# Side-chain changes in a nanobody against RsbW

This site on RsbW, a serine-protein kinase from Actinomycetota, poses a mixed chemical problem. A helix presents small hydrophobic and amide side chains, a neighboring strand exposes backbone hydrogen-bonding groups, and acidic residues flank both. Structures were modelled, and every statement about binding came from a computed assessment of the interface rather than a measurement.

Target: MATGEVRLEVPAAPEFLRISRIMAAGVASRVGFTLDEVEDLRIAIDEVCFSLVGARGRTGTISLRYLLEDHQLSVEGTGRFSDGLGNEPVVSALSNQILAAVVDECELSAGAEGPQFRLVKRHRSA

Starting nanobody: QVQLVESGGGSVQAGGSLRLSCAASGYTDGIDAIAWFRQAPGKGDERVAVIATLIGLTNYADSVKGRFTISQDNAKNTVYLQMNSLKPEDTALYYCASITNEGIGPMTYNWGQGTQVTVSS

Numbering runs sequentially along each chain rather than following an antibody scheme. At the start, the binder's CDR1 and CDR2 met the target helix around Gln97, while CDR3 paired with the strand at target Cys106 and Leu108. Each change was made in the binder and compared with the current lead, initially the starting design.

## 1. Gly105Tyr

Computed binding went down sharply with Gly105Tyr. This CDR3 glycine had shared a backbone hydrogen bond with target Leu108. Tyrosine only grazed the strand, and binder Gly103 took over the bond, suggesting that the loop had shifted to accommodate the ring.

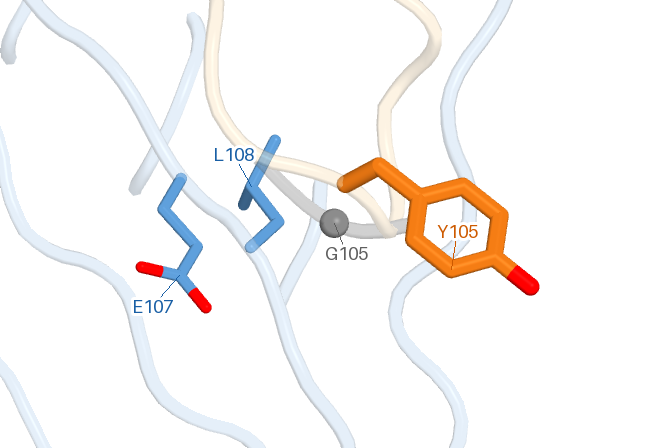
Gly105Tyr near target Glu107 and Leu108, with the old side chain gray, the new one orange and target residues blue. Throughout, dashed lines are the polar contacts of just the one model drawn; a bond that most other predictions lack is treated as absent in the text.

## 2. Asp32Gly

The calculation strongly disfavored Asp32Gly. In CDR1, aspartate had rested against target Asn96 and Gln97, with a backbone hydrogen bond to the latter. The glycine variant could not be placed reliably, perhaps because it lost side-chain contact and made the loop more flexible.

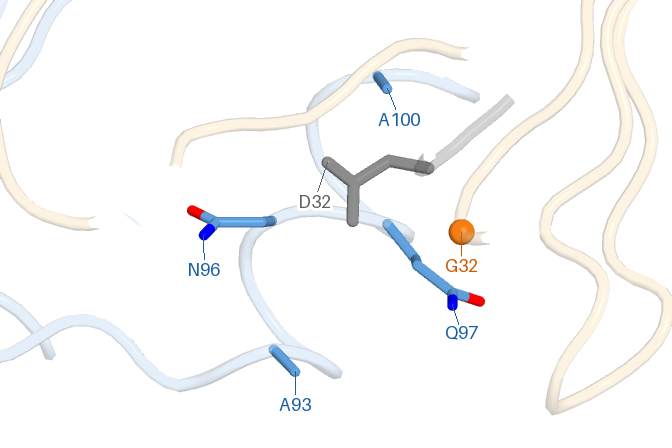
Asp32Gly with target Asn96, Gln97 and Ala100.

## 3. Asp32Asn

Asp32Asn left computed binding essentially unchanged and was not retained. The similarly sized amide kept the contact with target Asn96 and the backbone bond to Gln97, so negative charge appeared dispensable here.

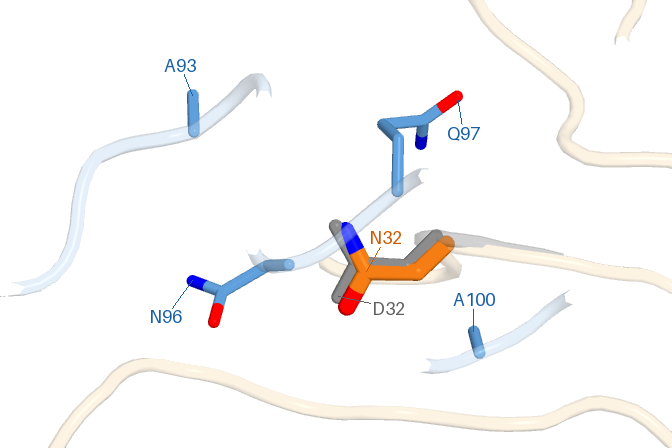
Asp32Asn beside target Asn96 and Gln97.

## 4. Pro106Val

With Pro106Val, the modelled interface deteriorated. The CDR3 proline had lain against target Glu107, whereas valine made only marginal contact, and binder Gly105 lost its backbone bond to target Leu108. Branching close to the backbone may have disturbed the strand pairing.

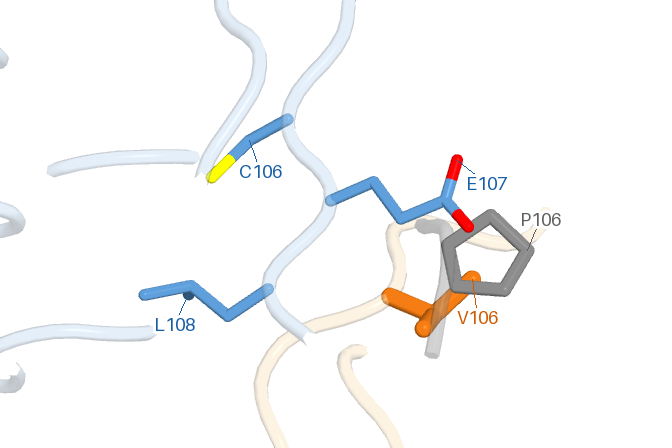
Pro106Val alongside target Cys106, Glu107 and Leu108.

## 5. Ile99Phe

Ile99Phe brought a large fall in computed binding. The CDR3 isoleucine had contacted target Ala100, and the variant had no dependable placement. An aromatic ring was possibly too bulky for this close approach to the helix.

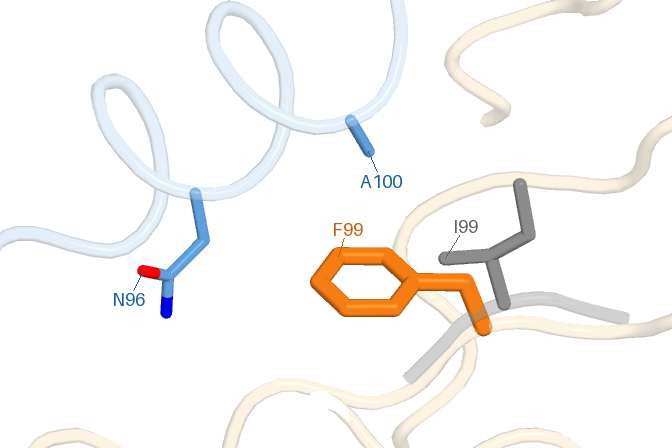
Ile99Phe with target Asn96 and Ala100.

## 6. Asp32Lys

The modelled interface deteriorated greatly with Asp32Lys. Where aspartate had fitted against target Asn96 and Gln97, the long, positively charged lysine left the binder's position uncertain. Length or charge could have been responsible.

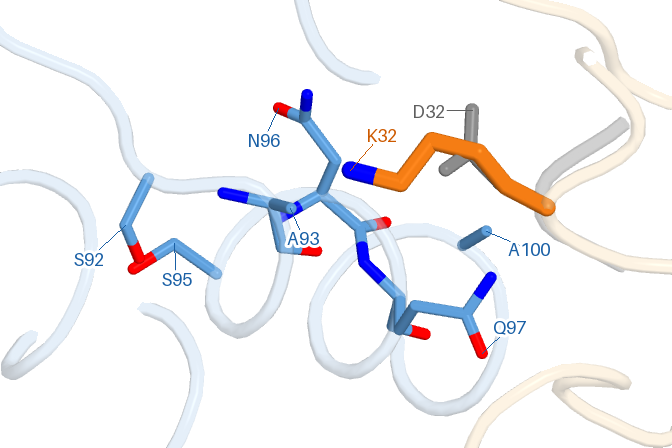
Asp32Lys, laid onto the earlier design's pose, near target Asn96, Gln97 and Ala100.

## 7. Ile104Leu

The calculation was indifferent to Ile104Leu, and the current lead stood. Leucine preserved this CDR3 position's contacts with target Glu88 and Pro89 and also reached Leu108. Either aliphatic shape seemed adequate beside the target loop.

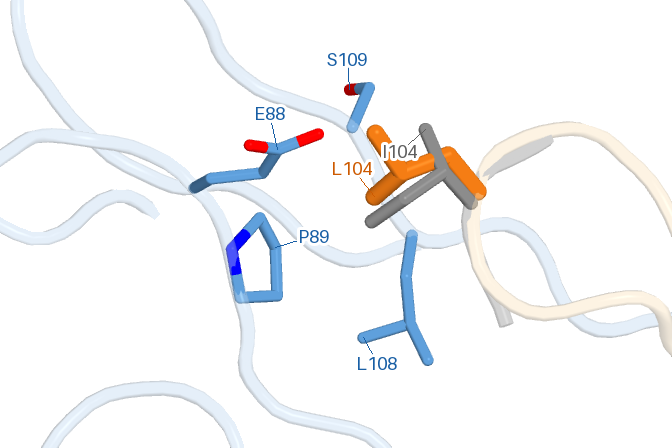
Ile104Leu among target Glu88, Pro89 and Leu108.

## 8. Asn101Gln

Computed binding went up with Asn101Gln, which became the current lead. Like asparagine, the CDR3 glutamine touched target Asn96 and made a backbone hydrogen bond to it, but it also reached Cys106. The extra methylene plausibly helped it span helix and strand. Elsewhere, binder Asn59 lost a bond to the backbone of target Ala101.

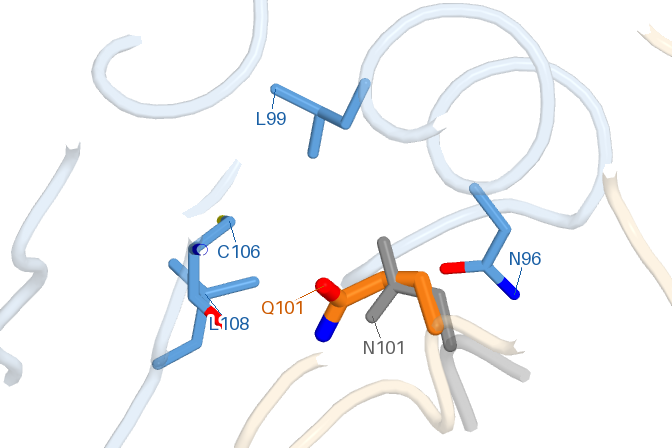
Asn101Gln with target Asn96, Leu99, Cys106 and Leu108.

## 9. Ile55Arg

Ile55Arg was heavily disfavored by the calculation. This CDR2 isoleucine had nestled against target Leu94 and Gln97. Arginine kept the Leu94 contact and the backbone bond to Gln97, but leaned on Ile98 in place of Gln97. Placing a charge against these hydrophobic side chains was probably costly.

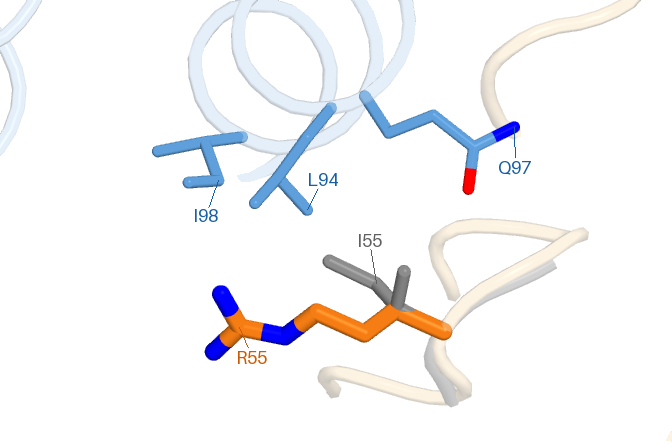
Ile55Arg against target Leu94, Gln97 and Ile98.

## 10. Asp32Val

Computed binding held level with Asp32Val, which was set aside. Valine gave up the side-chain hydrogen bond that aspartate made to target Gln97 in the current lead, kept the backbone bond, and touched Asn96, Gln97 and Ala100. Binder Ala33 and Ile99 lost their Ala100 contacts. Compact size apparently mattered more than polarity.

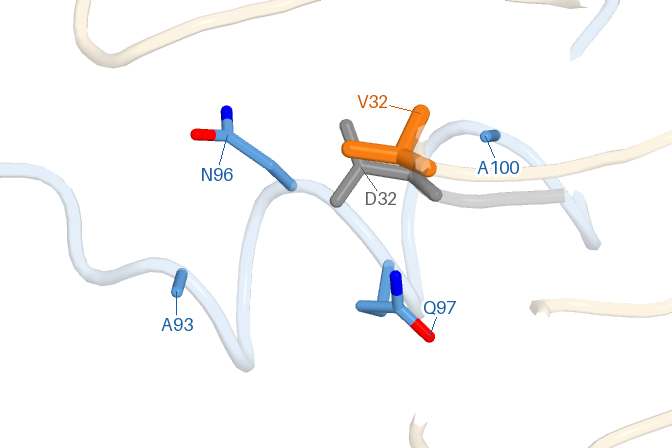
Asp32Val beside target Asn96, Gln97 and Ala100.

## 11. Asn59Arg

The modelled interface improved with Asn59Arg, and the change joined Asn101Gln in the current lead. The CDR2 asparagine had hydrogen-bonded to target Asp40, whereas arginine lay against it and formed a salt bridge. Charge pairing at this acidic flank was the likely benefit.

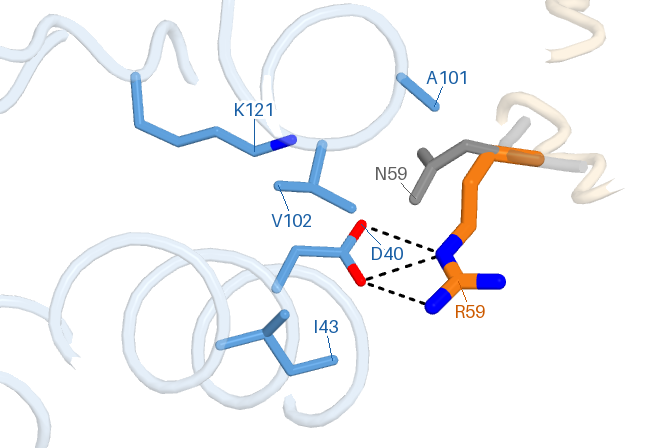
Asn59Arg with target Asp40, Ile43 and Lys121.

## 12. Glu102Gly

Glu102Gly was favored by the calculation and carried forward. Both residues at this CDR3 position merely brushed target Asn96, so direct contacts did not explain the gain. Removing a negative charge near an acidic surface, or freeing the loop to turn, may have helped.

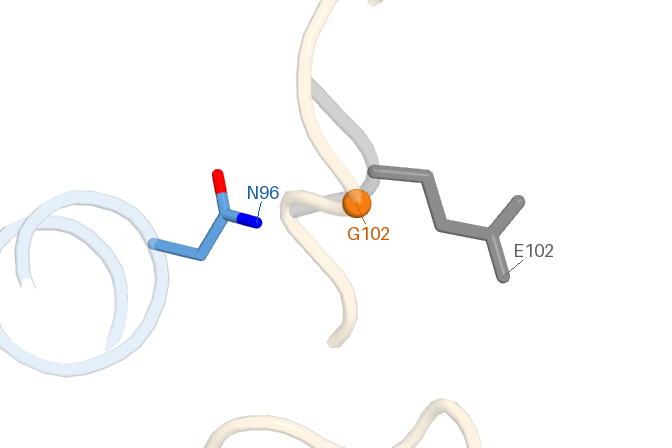
Glu102Gly near target Asn96.

## 13. Pro106Phe

Pro106Phe made no appreciable difference to computed binding and was not adopted. Phenylalanine maintained the contact with target Glu107 that valine had largely lost in an earlier background. Proline itself therefore seemed inessential, provided that this contact and the neighboring backbone bond survived.

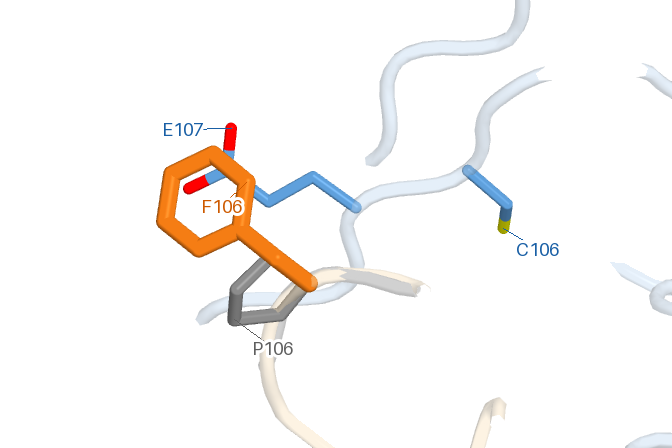
Pro106Phe next to target Cys106 and Glu107.

## 14. Asp32Pro

With Asp32Pro, computed binding went down steeply. Proline lost the contact with target Asn96 and both hydrogen bonds to Gln97, and binder Ile55 also lost its backbone bond to Gln97. Proline's rigid ring and missing backbone NH probably disrupted the arrangement around that residue.

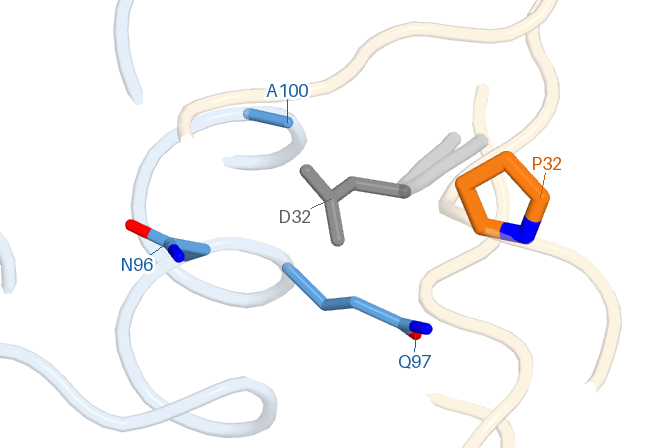
Asp32Pro with target Asn96, Gln97 and Ala100.

## 15. Leu54Ile

The modelled interface was about the same after Leu54Ile, so leucine stayed. Both isomers touched target Gln97 and bonded to it through the backbone, an interaction of CDR2 that seemed insensitive to this difference in branching.

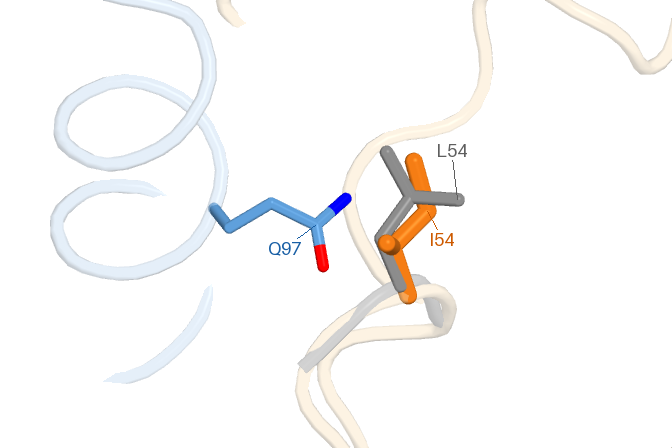
Leu54Ile beside target Gln97.

## 16. Leu57Phe

Leu57Phe was neutral in the calculation and was not kept. The CDR2 leucine had only skimmed target Ala101 and Val102, while phenylalanine settled against both. The added hydrophobic contact brought no clear predicted benefit.

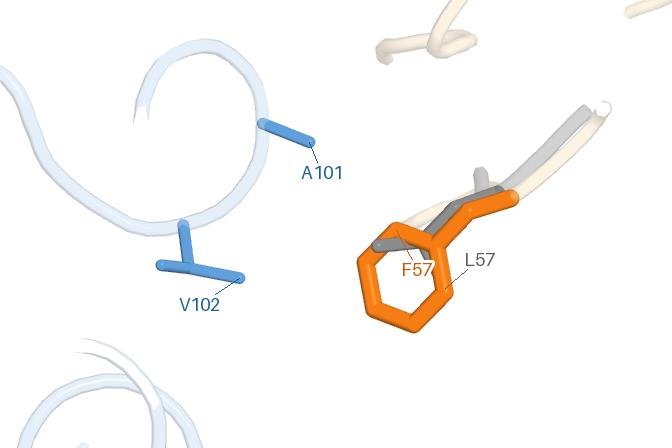
Leu57Phe near target Ala101 and Val102.

## The best design and what the predictions favor

The best design carried Asn59Arg/Asn101Gln/Glu102Gly. Its computed binding was far above that of the start, and its interface was modelled with confidence.

Final nanobody: QVQLVESGGGSVQAGGSLRLSCAASGYTDGIDAIAWFRQAPGKGDERVAVIATLIGLTRYADSVKGRFTISQDNAKNTVYLQMNSLKPEDTALYYCASITQGGIGPMTYNWGQGTQVTVSS

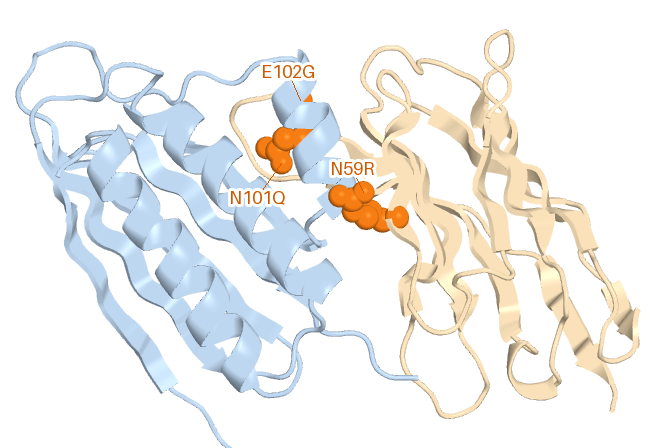
The whole final complex, with the target pale blue, the binder pale orange and side chains that differ from the start as orange spheres.

At the target helix, the predictions favored backbone hydrogen bonds from binder positions 32 and 53–55 to target Gln97. Binder position 32 needed a compact side chain, with aspartate, asparagine and valine all serving. Isoleucine suited position 55, against target Leu94, and position 99, against target Ala100.

Along the target strand, they favored backbone pairing of binder Gly105 and Met107 with target Leu108 and Cys106, respectively, with proline or phenylalanine at binder position 106. Glutamine at binder position 101 linked helix and strand, and glycine was preferred to glutamate at 102. On the acidic flank, arginine at binder position 59 complemented target Asp40.

The binder changes to avoid, according to the predictions, were glycine, lysine or proline at 32, arginine at 55, aromatic bulk at 99 or 105, and valine at 106.